The starting design was a 124-residue nanobody directed at a DUF3572 family protein from Salinarimonadaceae, and it sat against a largely helical face of that target. All structures and binding outcomes described here were computed, and none was measured.

Target sequence: MKLPSPDQARETAIAVFARIVADEERLGRFFDLTGLRPDGIREASTTPQFFEAVLDHVVNYEPLLVEIAAELDMDPHAIVAAHACLAPRPPE

Starting nanobody: QVQLQESGGGLVQAGGSLRLSCTVSGRTSSYYVLGWFRQAAGKGREFVAAMIWISDITYHTDSVKGRFTISKDSAKNTMYLQMNSLKPEDTAVYYCAHVTPLSPSGKGSRADNWGQGTQVTVSS

The two are predicted to dock like this:
Amino acid sequence: MKLPSPDQARETAIAVFARIVADEERLGRFFDLTGLRPDGIREASTTPQFFEAVLDHVVNYEPLLVEIAAELDMDPHAIVAAHACLAPRPPE
Amino acid sequence: QVQLQESGGGLVQAGGSLRLSCTVSGRTSSYYVLGWFRQAAGKGREFVAAMIWISDITYHTDSVKGRFTISKDSAKNTMYLQMNSLKPEDTAVYYCAHVTPLSPSGKGSRADNWGQGTQVTVSS
Repeated sequence: MKLPSPDQARETAIAVFARIVADEERLGRFFDLTGLRPDGIREASTTPQFFEAVLDHVVNYEPLLVEIAAELDMDPHAIVAAHACLAPRPPE
Repeated sequence: QVQLQESGGGLVQAGGSLRLSCTVSGRTSSYYVLGWFRQAAGKGREFVAAMIWISDITYHTDSVKGRFTISKDSAKNTMYLQMNSLKPEDTAVYYCAHVTPLSPSGKGSRADNWGQGTQVTVSS
């Protein structure tokens, strides 16, 4: 599996987030499960942690991952790789 | 039902600027992805820019990057397209629409719930 660049991973996260916000049920679940509030999204979206959180939400719920990957004409593994690119490294 | 209304088009000389507006009425939800498309005479509609409404996240086609800026006024339910350094090739009818991205770059994005369009004409 080829890892994307950080810029490519961010672009993937943006496209994934756009698919979530276009669906009221998906967006409601996103807020409920991530703990982010609607009035804090603008500020949150200025940080790389936001894009990691978007991808984390999706990769941890396979039905959504598969649906969004199909909608974006992407292999689900590409979304998983983008998440891995943005995820914090665990301490050694 | 959500309705979109464009305004702000007109005639401008090359190098000039225009600001287009897209006013959203009907449902009060602010969770849409809204965007701008354009159609030059004899051509298909072309993606220009889009905004994820609840955030500052935007994306643009390469040809307008750096020249066009998308923004919003949430209190007025209005999206703007600030067009600077206009070129004759920017001449088109500009539409706002709900956008469904089909790829990370915005290529192949599907759109629906179109507004009526506003004409932008850039003279050389």

Residues are numbered sequentially along each chain, without an antibody numbering scheme, and every substitution is in the binder. In CDR1, binder Y31 lay against target L27 and F31, and binder V33 against target A18. The CDR2 isoleucines I52, I54 and I57 covered a hydrophobic patch centred on target F17, while binder D56 formed a salt bridge with target R42. In CDR3, T100, P101 and P104 rested on target R19, A18 and M74, respectively.

The first mutant carried P104M in CDR3, and predicted binding was far weaker. The proline had touched target M74, but the methionine version could not be placed reliably on the target. Proline restricts the backbone, so the loop may have depended on it for shape.

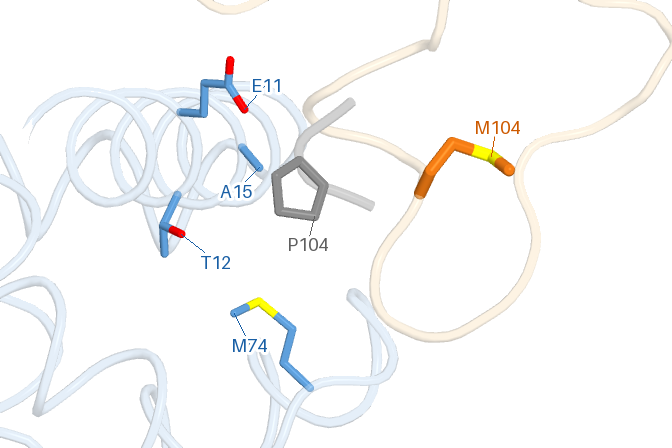
P104M is overlaid on the earlier pose near target E11, T12, A15 and M74, with the old side chain gray, the new one orange and target residues blue. Dashes in these pictures mark polar contacts in a single prediction; the text follows the consensus of the predictions, so the two can differ.

With P104E, the modelled interface deteriorated sharply. A charged side chain replaced the ring beside target M74, and no dependable pose emerged. Repulsion from nearby target E11 was possible, but could not account for the methionine result.

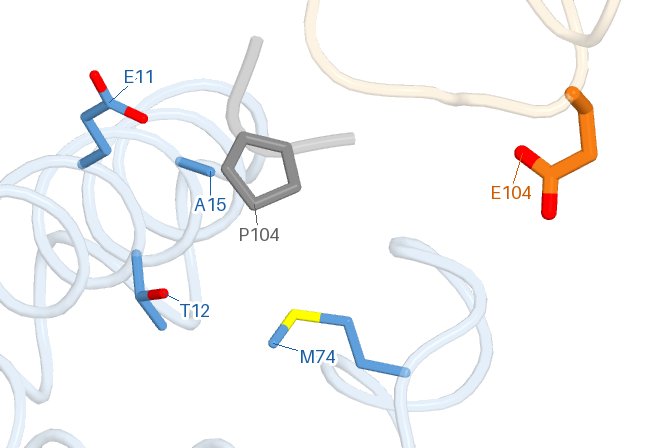
P104E is overlaid on the earlier pose with target E11, T12, A15 and M74.

Combining S55T and D56Y in CDR2 with P104Q made predicted binding much weaker. Binder S55 had only grazed the target around F17 and I41, whereas the other substitutions removed the acid paired with target R42 and the proline. The pose was uncertain, and the effects could not be separated.

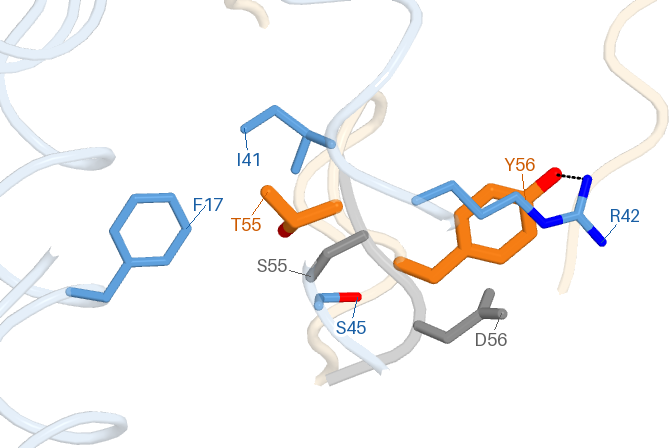
S55T and D56Y are shown with target F17, I41, R42 and S45.

R27D, I52M and P101Q, one in each CDR, brought a large deterioration of the modelled interface. Binder R27 had made no lasting contact, but binder I52 and P101 had both met target A18. Longer, flexible side chains may have fitted poorly there, although no trustworthy pose was available to check.

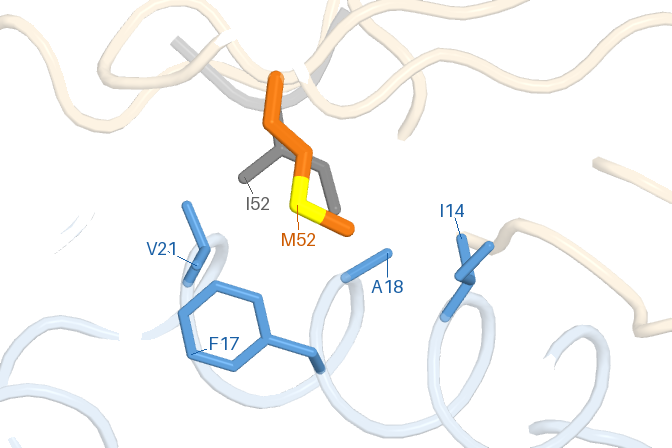
I52M is shown with target I14, F17, A18 and V21.

The CDR3 pair P101A and L102F left predicted binding about the same. Binder L102 had skimmed target E71 to D73, whereas the phenylalanine lay over target I14, A15 and A18, and the alanine met target R19. Hydrogen bonds appeared to target R19 and E71, but binder P104 left target M74. Gains and losses may have cancelled, and the starting design remained the running best.

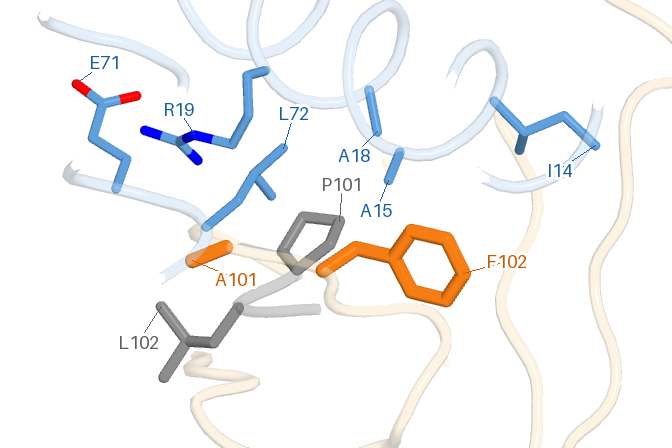
L102F and P101A are shown with target I14, A15, A18, R19, E71 and L72.

For P104L, predicted binding was far weaker, again without a credible pose. Leucine should suit a neighbour such as target M74. Since hydrophobic and acidic replacements had fared alike, the proline's shape or backbone restraint probably mattered more than its polarity.

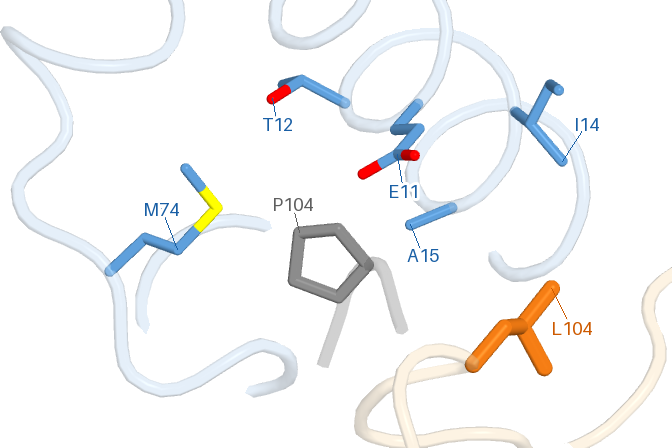
P104L is overlaid on the earlier pose with target E11, T12, I14, A15 and M74.

The modelled interface deteriorated greatly with I54W, I57N and P101Q, and the pose was unresolved. Binder I54 had touched target F17, V21 and I41, while binder I57 had reached target F50 and F51. Tryptophan may have crowded this patch, and asparagine would have put a polar amide among aromatic rings, but neither was tested alone.

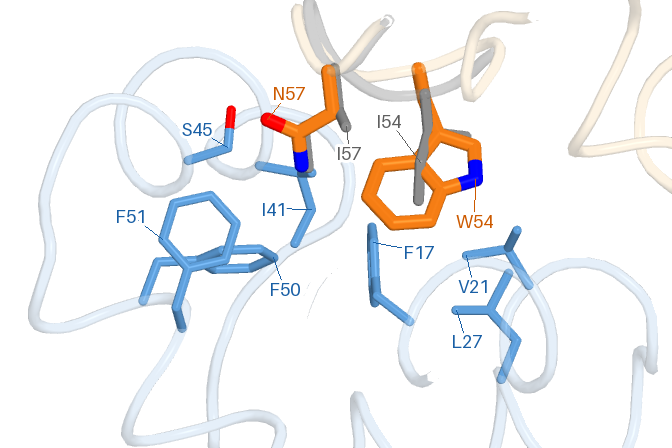
I54W and I57N are overlaid on the earlier pose with target residues including F17, V21, I41, F50 and F51.

S55Y, P101A and S105N together made predicted binding far stronger. Where the CDR2 serine had made only glancing contact, the tyrosine settled against target F17, V21 and I41, a plausible gain in buried hydrophobic surface. In CDR3, A101 left target A18 and brushed target E71, while the previously uninvolved position 105 grazed target E11.

The pose shifted, binder I54 left target I41, and hydrogen bonds formed between binder T100 and target R19 and between binder R110 and target E71, each involving a backbone. No substitution could take sole credit, and all three entered the running best.

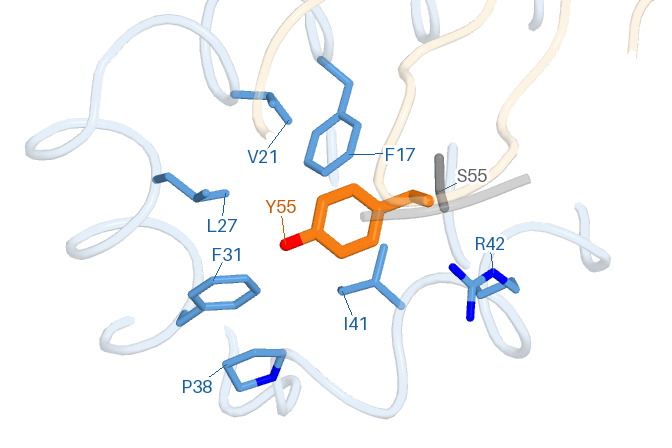
S55Y is shown with target residues including F17, V21, I41 and R42.

Adding T100I and L102F in CDR3 improved the modelled interface further. Position 100 kept its hydrogen bond to target R19, which used the binder's backbone. The phenylalanine replaced light leucine contacts with fuller coverage of target I14, A15 and A18, where the small alanines presumably left room for a ring. Binder S103 gained contact with target L72, while binder Y59 left target I14. Both substitutions were carried forward.

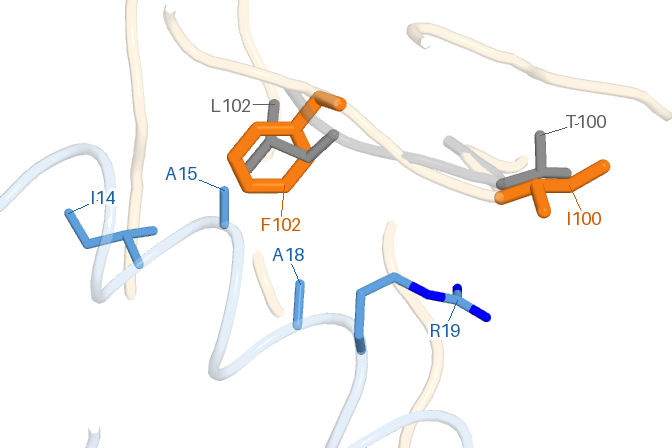
L102F and T100I are shown with target I14, A15, A18 and R19.

Y59R in CDR2 made predicted binding much weaker. The arginine kept the tyrosine's contact with target E11 and added a salt bridge, and binder D62 no longer sat near that like charge. Binder S103 lost target L72 as binder P104 regained target M74. These contacts did not explain so large a drop, and the new salt bridge evidently did not secure an advantage.

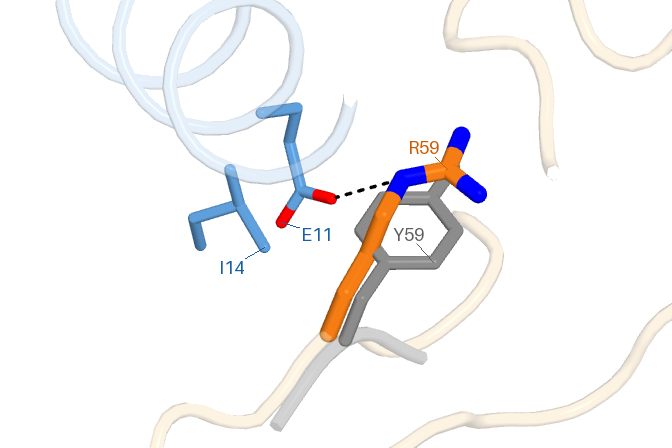
Y59R is shown with target E11 and I14.

With I54D, F102R and G108D, the modelled interface deteriorated severely. The arginine abandoned target I14, A15 and A18, and neither aspartate held a contact. The pose moved, breaking the bond from binder I100 to target R19 and the salt bridge from binder K65 to target E11. Charge probably suited the hydrophobic surface poorly, and an acid at 108 may have been repelled by target E71 and D73.

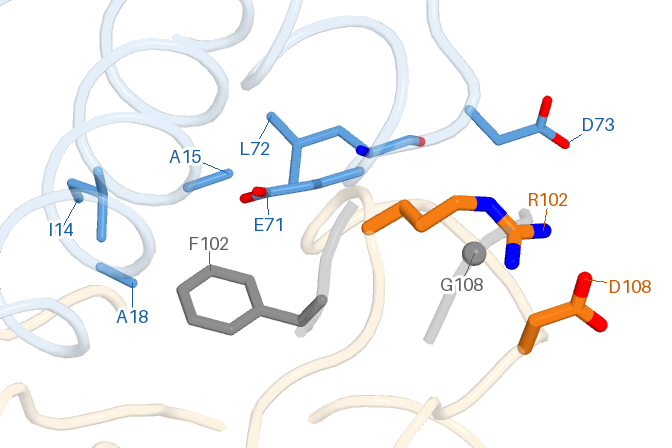
F102R and G108D are shown with target I14, A15, A18, E71, L72 and D73.

Predicted binding was far weaker for the CDR3 substitutions A101G and R110S. Position 101 had only marginal contacts before and after, but serine lost the arginine's hydrogen bond to the backbone of target E71, and binder S103 left target L72. Serine was probably too short to reach, and glycine may also have loosened the loop.

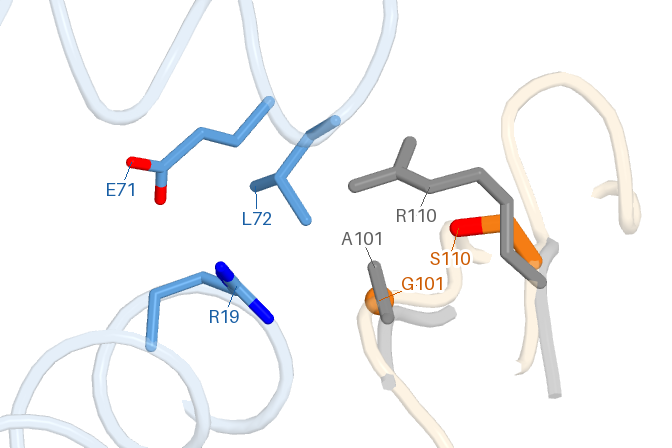
A101G and R110S are shown with target R19, E71 and L72.

The mutant with I52L, T58V and R110K showed weaker predicted binding. The CDR2 contacts changed little, with leucine still on target F17, A18 and V21 and position 58 still brushing target I14. Lysine kept the positive charge but lost the bond to target E71, and binder S103 again left target L72. This suggested a role for arginine's reach and hydrogen-bonding geometry.

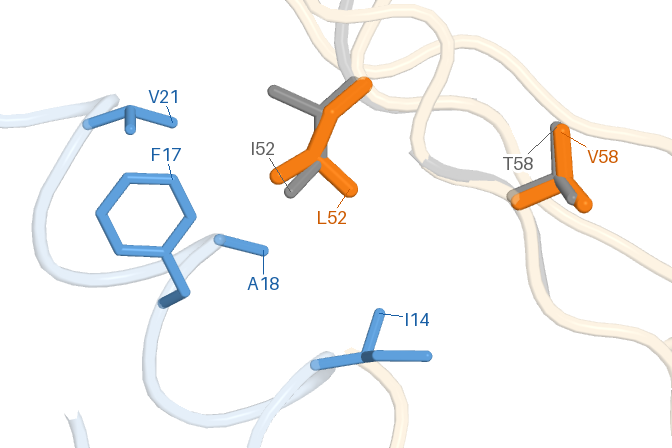
I52L and T58V are shown with target I14, F17, A18 and V21.

I52F, I57M and Y59H, all in CDR2, caused the modelled interface to deteriorate heavily. The phenylalanine and histidine each added contact with target I14, while the methionine exchanged it for target F50. Elsewhere, binder K65, F102 and S103 lost target E11, A18 and L72, respectively. Repacking CDR2 may have displaced the neighbouring parts of the binder.

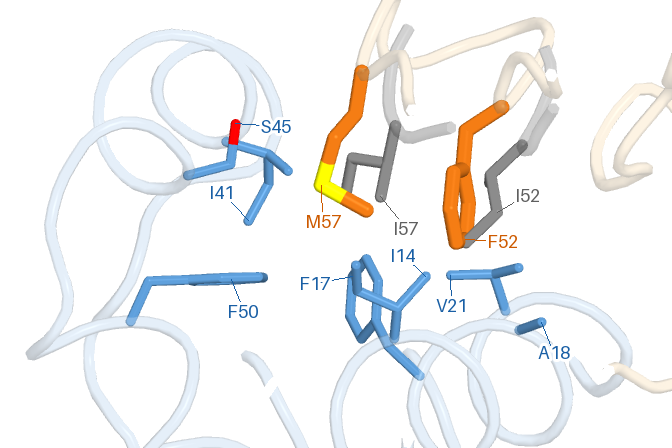
I57M and I52F are shown with target residues including I14, F17, V21, S45 and F50.

Predicted binding weakened with P104Q, N105R and K107H in CDR3. The proline, by now lying on target E11 and T12, gave way to a glutamine that touched E11 and bonded to the backbone of target Q8. However, binder N105 had bonded to the backbone of target D73 and binder K107 had leaned on that residue, and neither replacement engaged the target. The new bond apparently did not offset the combined changes.

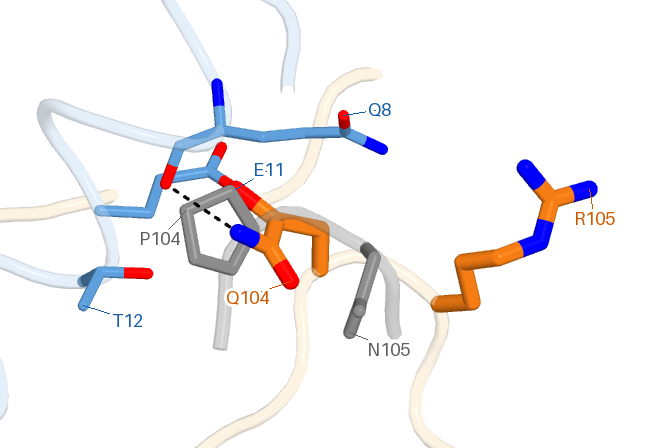
P104Q and N105R are shown with target Q8, E11 and T12, with the old binder overlaid on the new pose.

D56N made no appreciable difference to predicted binding and was not kept. The CDR2 salt bridge to target R42 dwindled to a faint contact, suggesting that it contributed little, as is common for charge pairs exposed to water.

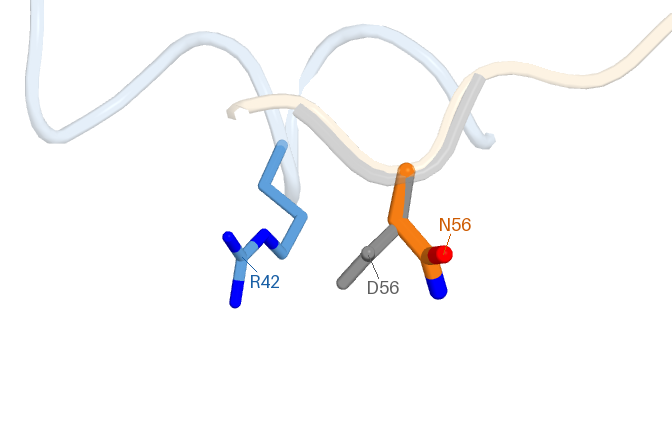
D56N is shown with target R42.

The modelled interface deteriorated with Y31P, I100T and F102L. In CDR1, proline lost the tyrosine's contacts with target V21 and L27. The CDR3 reversions preserved the backbone bond to target R19 but left only light contact with target I14 and A15. The removal of both aromatic rings probably outweighed the contacts gained with target F51 and M74.

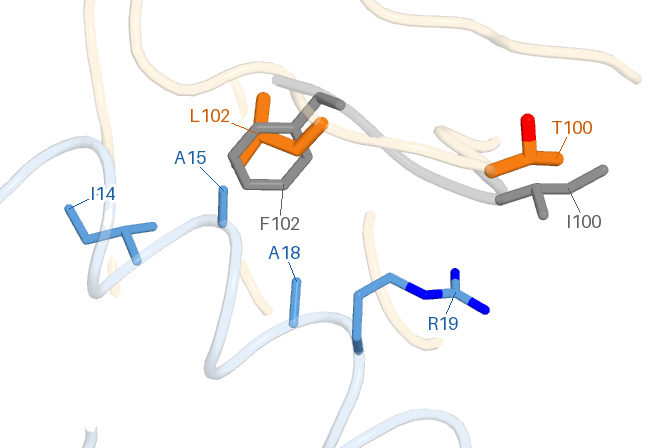
F102L and I100T are shown with target I14, A15, A18 and R19.

With N105P, predicted binding was stronger, and this mutant became the running best. The asparagine's bond to target D73 disappeared, the proline made no steady contact, and binder F102 and S103 lost packing against target A18 and L72. The contacts therefore did not explain the gain. A second proline beside binder P104 may have held CDR3 in a favourable shape.

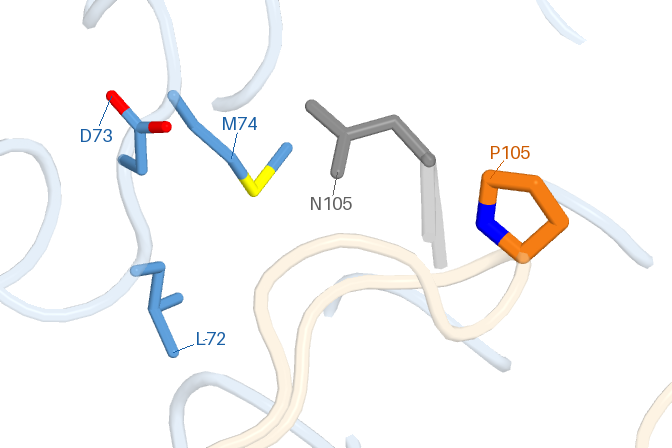
N105P is shown with target L72, D73 and M74.

Y31W, I54V and D56N made predicted binding far weaker. The tryptophan lost the tyrosine's hold on target V21 and L27. Valine retained the backbone hydrogen bond from position 54 to target R42, while asparagine gave up the salt bridge. Because D56N alone had been neutral in the preceding running best, the lost CDR1 contact was a likelier cause, though it was not isolated.

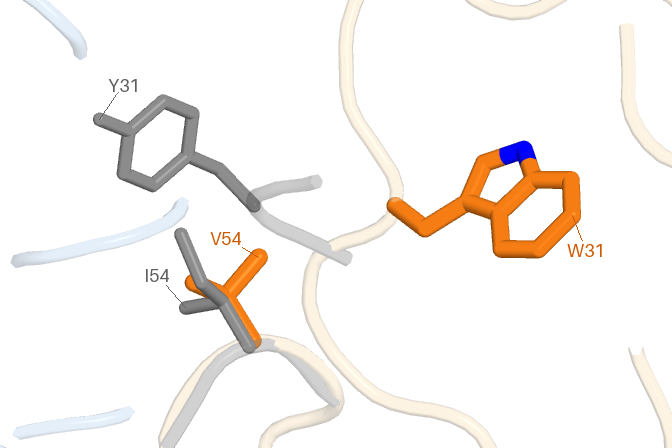
Y31W and I54V are shown with the old binder overlaid on the new pose and no target residue near enough to draw.

The overall best design carried S55Y, T100I, P101A, L102F and S105P. Its modelled interface was confident, and its predicted binding was far stronger than at the start.

Final nanobody: QVQLQESGGGLVQAGGSLRLSCTVSGRTSSYYVLGWFRQAAGKGREFVAAMIWIYDITYHTDSVKGRFTISKDSAKNTMYLQMNSLKPEDTAVYYCAHVIAFSPPGKGSRADNWGQGTQVTVSS

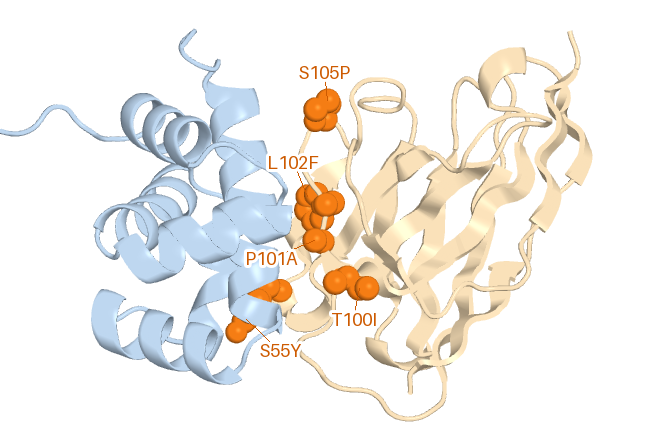
The final complex is shown with the target pale blue, the binder pale orange and the side chains that differ from the start as orange spheres.

The predictions favoured hydrophobic coverage of the target's helical face, with binder I52, Y55 and I57 around target F17, binder Y31 on target V21 and L27, and binder F102 on target I14 and A15. They also favoured tyrosine over arginine at binder position 59, and prolines at 104 and 105, probably for loop shape. The best designs kept a backbone hydrogen bond from binder position 100 to target R19, and an arginine at 110 reaching the backbone of target E71, whereas the acid at 56 appeared dispensable. The predictions argued against replacing binder P104 and, less directly because the substitutions came in groups, against changing binder Y31 or R110, enlarging the CDR2 isoleucines, or putting charged or polar side chains on the hydrophobic patches.